Designing a Helical Minibinder for a CheY-like Receiver Domain

A protein surface that mixes exposed hydrophobic side chains with carboxylates poses a double problem: a binder must cover the nonpolar groups without stranding the charges away from water. The target here, a CheY chemotaxis protein or CheY-like receiver domain from Erythrobacteraceae, presents such a surface, and the binder is a helical protein of 76 residues. All structures and binding effects described are predictions, obtained by scoring modelled interfaces rather than by experiment.

Target sequence: MTGRFKILIVEDEAFICMDLVDLFEDAGFETLEAFHAEEAFKIMADSRDGIDLLLTDINLGQGPDGWDVARKSRELLGELPIIFVSEDSQCDWEKQYISKSVMFAKPVQGKDLLEAVNAAIK

Starting binder sequence: SRELDREIDRRIAEIRRMLAEEEPDLEELERRLEELYDLIRHSENKKAYRKIFQPMVDRYMELAEEEERRRGGGNQ

A model of the two together, with the target as the first chain:
Amino acid sequence: MTGRFKILIVEDEAFICMDLVDLFEDAGFETLEAFHAEEAFKIMADSRDGIDLLLTDINLGQGPDGWDVARKSRELLGELPIIFVSEDSQCDWEKQYISKSVMFAKPVQGKDLLEAVNAAIK
Amino acid sequence: SRELDREIDRRIAEIRRMLAEEEPDLEELERRLEELYDLIRHSENKKAYRKIFQPMVDRYMELAEEEERRRGGGNQ
């Protein structure tokens, strides 16, 4: 991969999503954004530019959740790094095993997310 | 599209007028800002619109913090 890294951000709260876009774009990444899982599915299916990393909340309101987004990304995009953000430090690991992933509990600082993204692109 | 950008421009103007009011309706302002971002993120000009949008959000946050202090009894 020789272009700028592209991050798919899946976050249902508009102001949080905007802050994440600003954070990563200021750091030199390209971003795609989705407010819910089905929008993320469409972006993954339609993207010919490639997606290098998935950042998703687990809780996305009504409908499929961040686990569903992660599983779809494995189906459509293959093995990419995934960062999960959860309301609760307790995870439903019985539901999922997702390789090349890390999880952060809310609240998470932007510097920690940047550090995780930078570690994942090595 | 041009049609989406025209709607974005209209909503920007409306929100700017609300932000200039002496006592803007903060709940309504928040809702309108959230809706505006949803439109902006679909625009081909989204980067330019985010530069316009950020100061509007910053001003809203200032107003919301001022209201919180007033209701908390610290600003009698």

In the starting model, binder helices 2 and 3 face the target's nonpolar Ala14, Phe15, Met18, Val21 and Phe35 and its acidic Asp22, Glu25, Glu33 and Glu39. Each round mutates the binder and compares the result with the parent sequence, the best design up to that point.

Round 1. The mutations p.Asp38Glu and p.Arg41Val alter helix 2. Asp38 rests against target Phe35, while Arg41 lies across target Glu33 and Phe35 and forms a salt bridge with Glu39. The variant scores below the parent sequence and is set aside. Its binding mode cannot be modelled reliably. Valine has neither arginine's reach nor its charge, a plausible cause, although the two changes are not separated here.

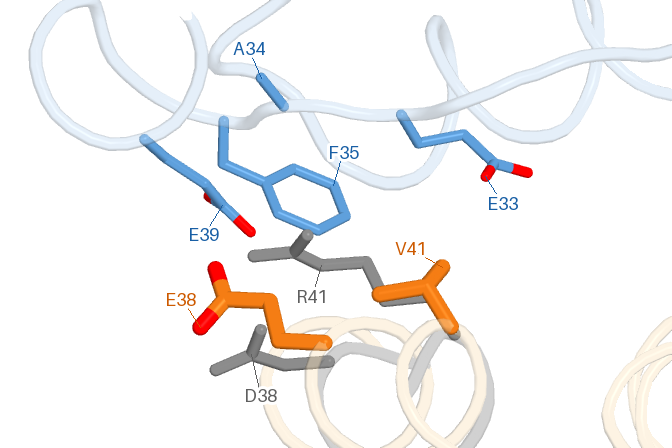
Binder mutations p.Arg41Val and p.Asp38Glu near target Glu33, Phe35 and Glu39, with old side chains gray, new ones orange and target residues blue. Here and below, any dashes link polar atoms that lie close in one sampled model; the text goes by what most predictions agree on, which may be fewer bonds.

Round 2. Also on helix 2, p.Glu30Thr is paired with p.Tyr37Gln. Glu30 only grazes target Phe15, whereas Tyr37 contacts target Ala14, Met18, Glu33 and Phe35 and hydrogen-bonds to Glu33. The result is a large predicted loss, and the pair is dropped. No dependable complex emerges. Removing the broadly packed ring is the likelier cause, though Thr30 may contribute.

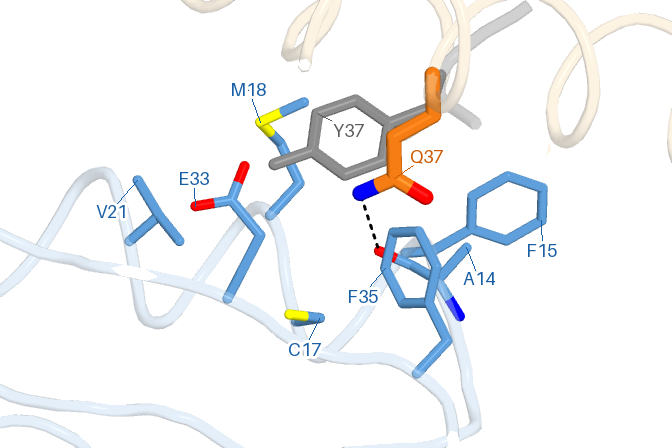
Position 37 with p.Tyr37Gln, among target Ala14, Met18, Glu33 and Phe35.

Round 3. Now p.Arg41Val is tested alone, replacing the residue that spans target Glu33, Phe35 and Glu39. It ranks far lower than the parent sequence and is discarded. The binder's placement is again uncertain. This mutation is sufficient for a predicted loss, probably because a short, neutral side chain can neither cover the ring nor pair with the acid.

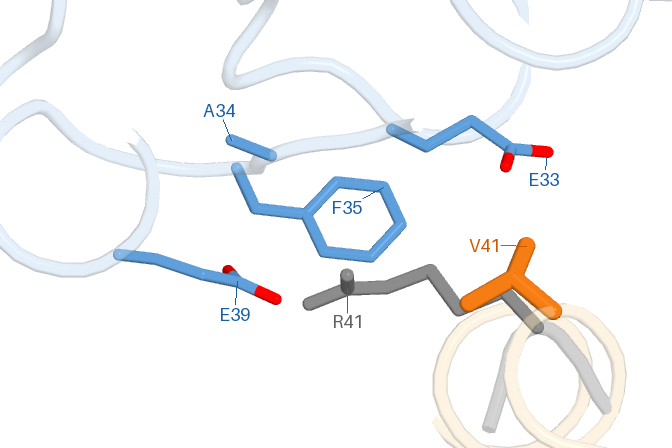
The single mutation p.Arg41Val beside target Glu33, Phe35 and Glu39.

Round 4. On helix 3, p.Lys46Asn accompanies p.Arg50Glu. Lys46 brushes target Thr31 and Glu33; Arg50 packs against target Val21 and pairs with Asp22 and Glu25. The variant scores far below the parent sequence, which stands. The model settles on no trustworthy arrangement. Placing a carboxylate between two others probably turns attraction into repulsion, but the share of Asn46 is unknown.

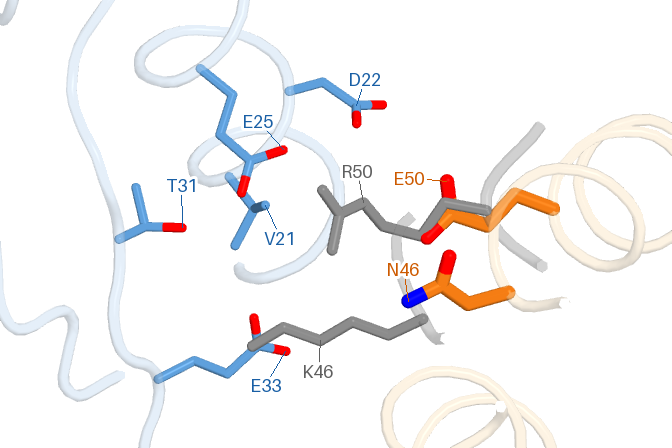
Mutations p.Arg50Glu and p.Lys46Asn facing target Val21, Asp22, Glu25, Thr31 and Glu33.

Round 5. The mutation p.Phe53Lys replaces a helix 3 ring that leans on target Met18. A large predicted loss follows, so it is not kept. With no reliable structure to inspect, one can only infer that a charged amine is poorly accommodated beside this nonpolar patch.

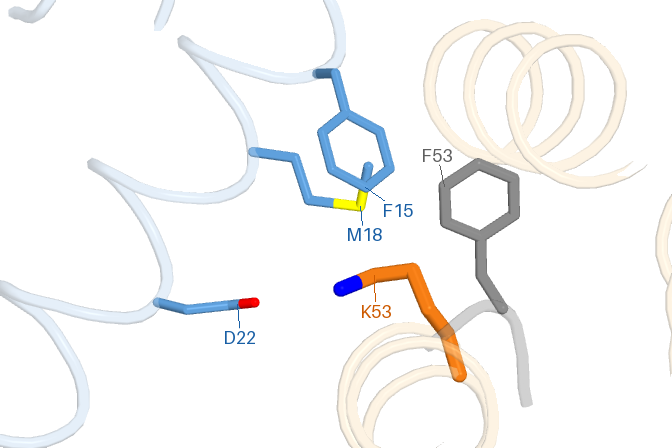
Position 53 with p.Phe53Lys, near target Phe15, Met18 and Asp22.

Round 6. Two acids are replaced by p.Glu21Gln and p.Glu30Lys. Glu21 sits in a loop with no consistent target contact, and Glu30 skims target Phe15. The variant ranks higher and becomes the parent sequence. Gln21 still makes no lasting contact, but Lys30 packs against Phe15, as does binder Tyr60. Lysine's methylene groups may help cover the ring, and both mutations make the binder's charge more complementary to an acidic target. Neither can be credited alone.

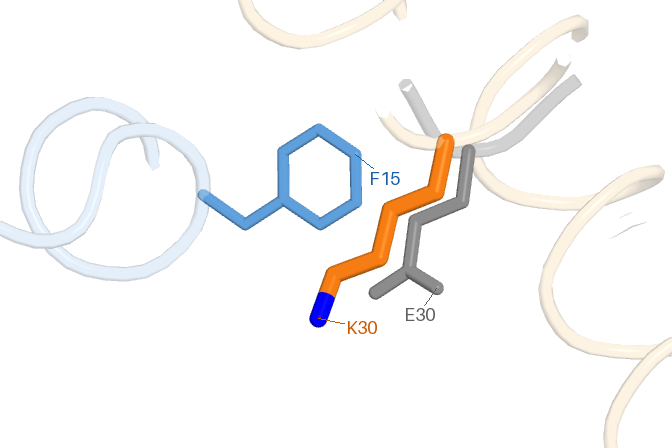
The mutation p.Glu30Lys next to target Phe15.

Round 7. The next pair is p.Glu34Thr and p.Asp38Glu, on helix 2. Glu34 lies against target Ala14 and Phe15, and Asp38 against target Phe35. The design scores far below the parent sequence and is abandoned. Thr34 scarcely reaches Ala14, and binder Met61 loses contact with Phe15. Glu38 still meets Phe35 but brings its charge close to target Glu39. Thinner packing and charge repulsion could both be responsible.

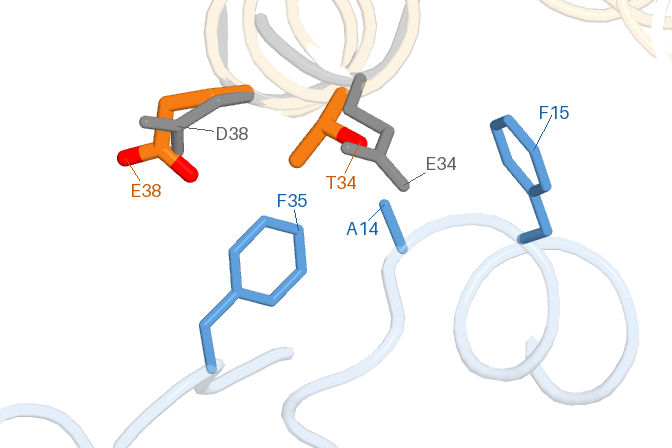
Mutations p.Glu34Thr and p.Asp38Glu opposite target Ala14, Phe15 and Phe35.

Round 8. Here p.Arg41His is combined with p.Gln54Ile. In this parent sequence, Arg41 adds a hydrogen bond to the backbone of target Glu33 to its earlier contacts, while Gln54, on helix 3, lightly touches target Met18 and Asp22. The predicted loss is large, and neither mutation is retained. The complex is too uncertain to interpret. Histidine, shorter and mostly uncharged, is probably a poor partner for target Glu39, though Ile54 may also matter.

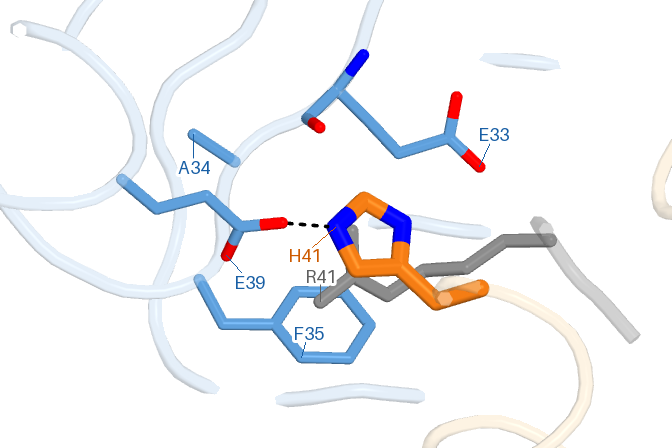
Position 41 with p.Arg41His, beside target Glu33, Phe35 and Glu39.

Round 9. The single mutation p.Gln54Arg changes the residue that grazes target Met18 and Asp22. It brings a predicted gain and joins the parent sequence. Arg54 packs against Met18 and forms salt bridges with target Asp19 and Asp22. Arginine appears to suit this boundary because its hydrocarbon stem can cover methionine while its guanidinium group reaches the acids.

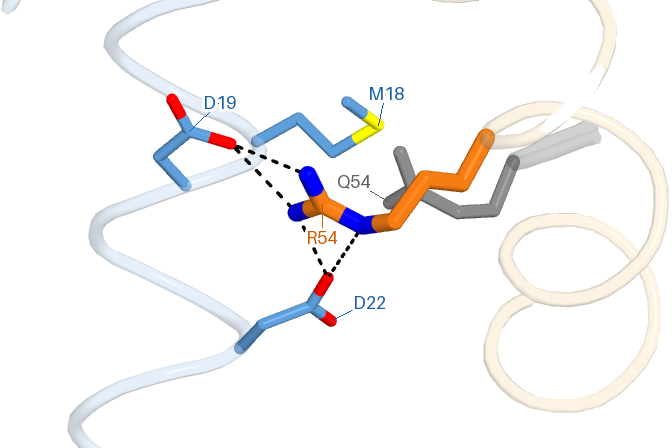
The mutation p.Gln54Arg facing target Met18, Asp19 and Asp22.

Round 10. The mutations p.Tyr37Arg and p.Val57Ser affect both contacting helices. Tyr37 sits among target Ala14, Met18, Glu33 and Phe35, and Val57, on helix 3, touches target Phe15. The variant ranks far lower and goes no further. No convincing binding mode is found. Both changes put polar groups against nonpolar surface, so either could explain the result.

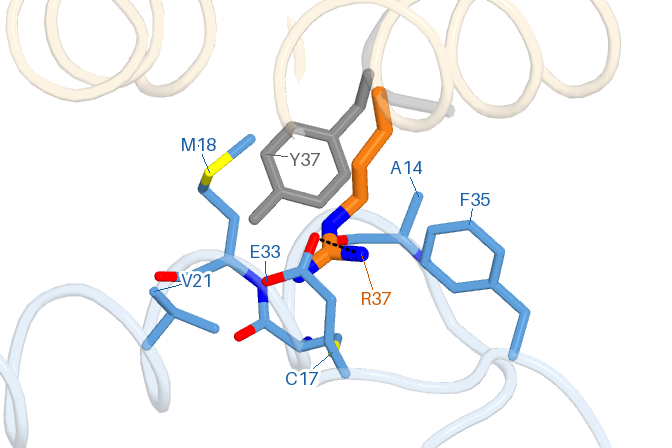
Position 37 with p.Tyr37Arg, among target Ala14, Met18, Glu33 and Phe35.

Round 11. With p.Arg50Gln, the side chain that covers target Val21 and pairs with Asp22 and Glu25 becomes neutral. It scores below the parent sequence, so arginine stays. Gln50 makes only glancing contact with Asp22. Elsewhere, binder Lys46 pairs with target Glu33 and binder Val57 reaches target Met18, but these apparently do not repay the lost salt bridges and packing.

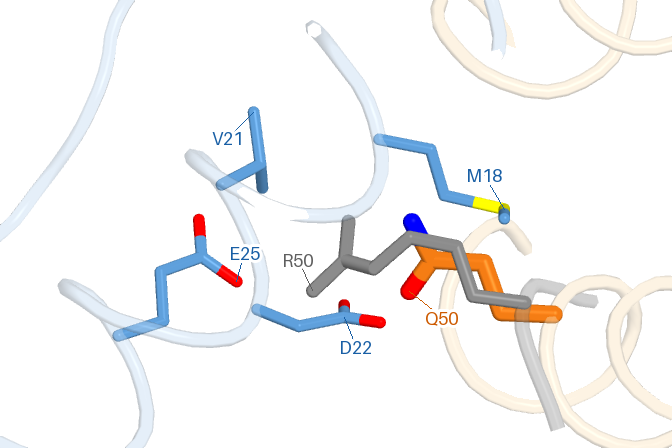
The mutation p.Arg50Gln near target Val21, Asp22 and Glu25.

Round 12. Along helix 3, p.Phe53Ala is coupled with p.Met61Phe. Phe53 now contacts target Phe15 and Met18, whereas Met61 has no persistent partner. The pair yields a predicted gain and is carried forward. Ala53 hardly touches Met18, but Phe61 packs against Phe15. Binder Lys30 also shows its Phe15 contact again, and binder Tyr37 reaches target Cys17. Moving the bulk along the helix may let the binder seat better, though the individual effects are unresolved. Since the ring at 53 is dispensable here, round 5 more likely reflects the lysine introduced.

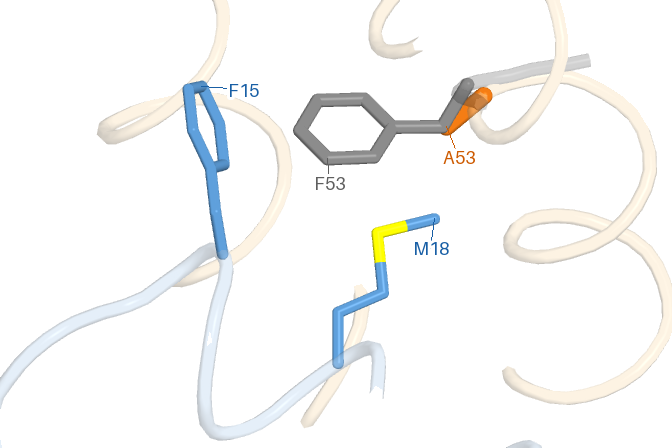
The mutation p.Phe53Ala beside target Phe15 and Met18.

Round 13. The mutations are p.Arg54Lys and p.Phe61Arg. Arg54 contacts target Met18, Asp19 and Asp22, and Phe61 rests on target Phe15. The variant ranks about level with the parent sequence, which is retained. Both new residues form salt bridges with Asp19, while their predecessors' other contacts disappear. The added charge pairing may offset the lost packing.

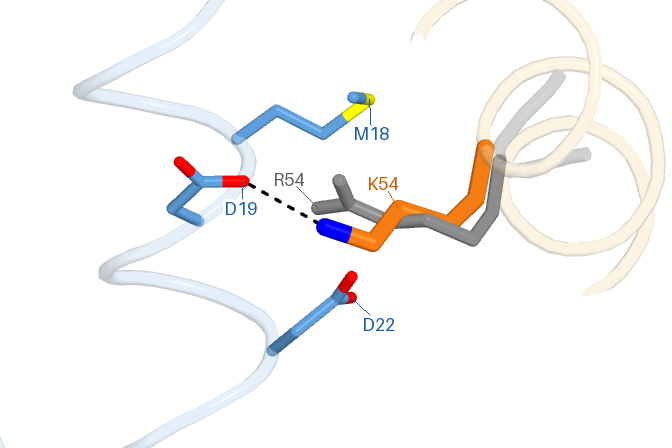
The mutation p.Arg54Lys facing target Met18, Asp19 and Asp22.

Round 14. Next, p.Val57Ile and p.Phe61Leu replace two residues that lie against target Phe15. The prediction is essentially unchanged, and the parent sequence stays. Ile57 reaches both Phe15 and target Met18, while Leu61 only brushes Phe15. More contact at one position may balance less at the other.

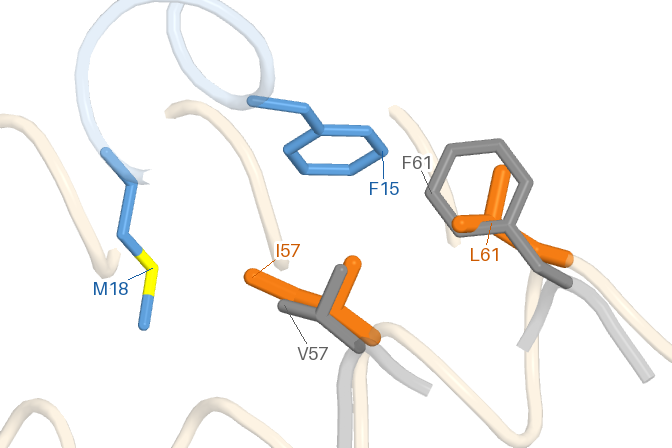
Mutations p.Val57Ile and p.Phe61Leu near target Phe15 and Met18.

Round 15. Two arginines change in p.Arg41Lys and p.Arg54Leu. Arg41 engages target Glu33, Phe35 and Glu39; Arg54 engages target Met18, Asp19 and Asp22. The variant scores far below the parent sequence and is rejected. Lys41 keeps the same contacts, whereas Leu54 touches its neighbors without forming salt bridges. Binder Lys51 pairs with target Asp22 and Asp26, but binder Glu34 and Asp38 lose contact with target Ala14 and Phe35, respectively. Leucine beside two carboxylates is a likely cost, and lysine may hold helix 2 less well.

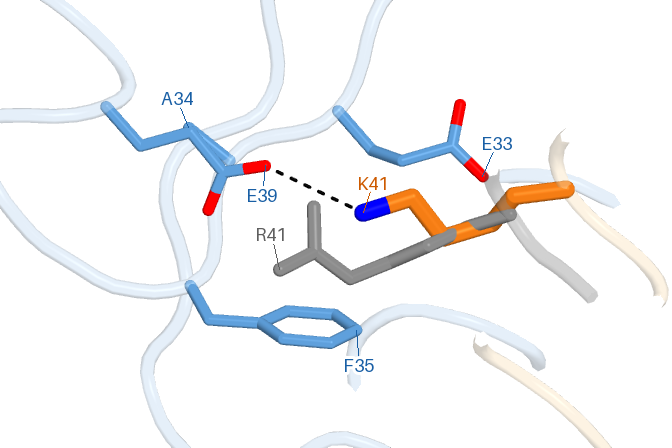
Position 41 with p.Arg41Lys, beside target Glu33, Phe35 and Glu39.

Round 16. The pair p.Arg41Met and p.Lys46Asn removes two positive charges. Arg41 covers target Glu33 and Phe35 and pairs with Glu39, while Lys46 now pairs with Glu33. A large predicted loss results, leaving the parent sequence in place. The binder's position cannot be established. Methionine offers length without charge, so lost salt bridges are a reasonable explanation, at either position or both.

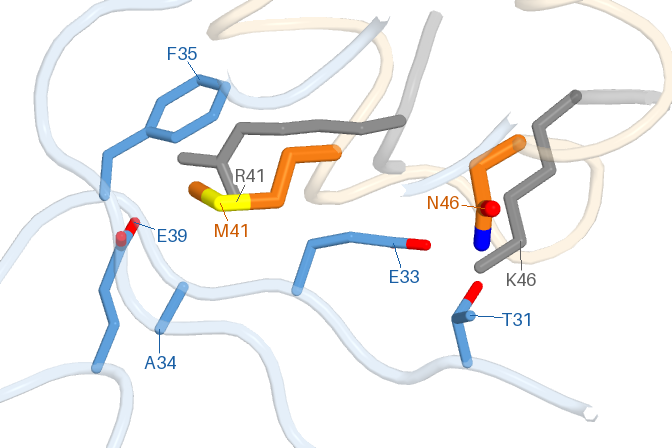
Mutations p.Arg41Met and p.Lys46Asn near target Glu33, Phe35 and Glu39.

Round 17. On helix 3, p.Arg50Ile is joined by p.Ala53Thr. Arg50 lies against target Met18 and Val21 and pairs with Asp22 and Glu25; Ala53 grazes Met18. The design ranks lower and is not adopted. Ile50 preserves the nonpolar contacts and touches Asp22 but forms no salt bridges, and Thr53 adds little. Binder Lys46 gains contacts with target Val21, Glu25 and the Thr31 backbone, while binder Tyr37 loses its hydrogen bond to Glu33 and binder Arg54 leaves Met18. Together with round 11, this suggests that packing cannot replace the charge at 50.

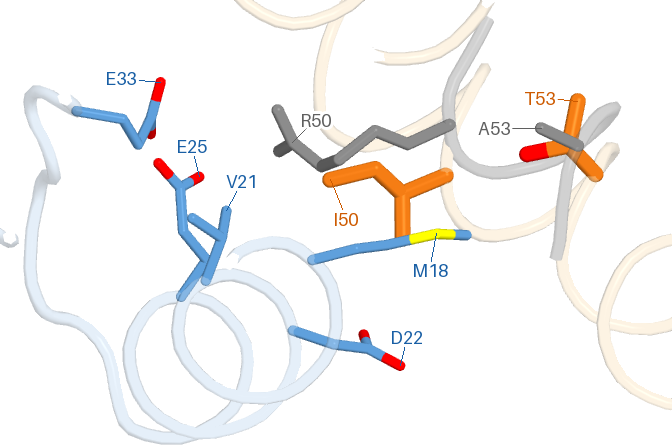
Mutations p.Arg50Ile and p.Ala53Thr facing target Met18, Val21, Asp22 and Glu25.

The best design is the one from round 12, carrying p.Glu21Gln, p.Glu30Lys, p.Phe53Ala, p.Gln54Arg and p.Met61Phe. It ranks far higher than the starting design in predicted binding, and its interface is modelled with confidence.

Final binder sequence: SRELDREIDRRIAEIRRMLAQEEPDLEELKRRLEELYDLIRHSENKKAYRKIARPMVDRYFELAEEEERRRGGGNQ

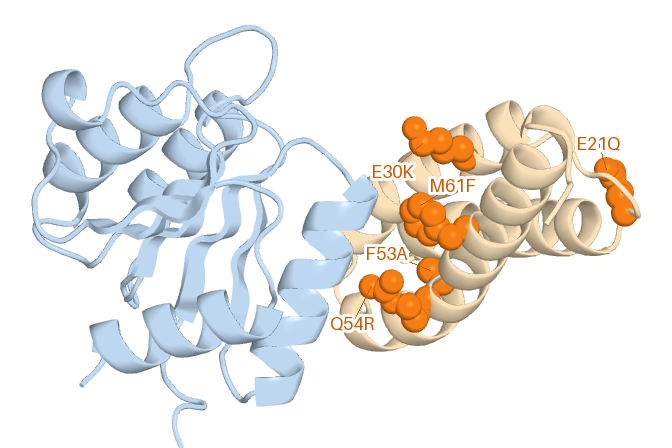
The final complex, with the target pale blue, the binder pale orange and side chains that differ from the start as orange spheres.

The predictions favor a binder that covers the target's nonpolar patch and meets the surrounding acids with long, positive side chains. On helix 2, they favor aromatic Tyr37, which spans target Ala14, Cys17, Met18 and Phe35 and hydrogen-bonds to Glu33, and Arg41, which covers Phe35 and pairs with Glu39. On helix 3, they favor Arg50 and Arg54, whose stems rest on nonpolar residues while their tips engage target Asp19, Asp22 and Glu25, with Lys46 pairing with Glu33.

Target Phe15 is best surrounded by hydrocarbon, supplied here by binder Lys30, Leu33, Glu34, Val57, Tyr60 and Phe61. Position 61 appears adaptable, and 53 can be small when 61 is aromatic. The clearest changes to avoid are valine at 41, loss of the positive charge at 50 and lysine at 53. Evidence from paired mutations also argues against other replacements of Arg41, removing the ring at 37, shortening Glu34, extending the acid at 38 toward target Glu39, and placing a purely hydrophobic residue at 54.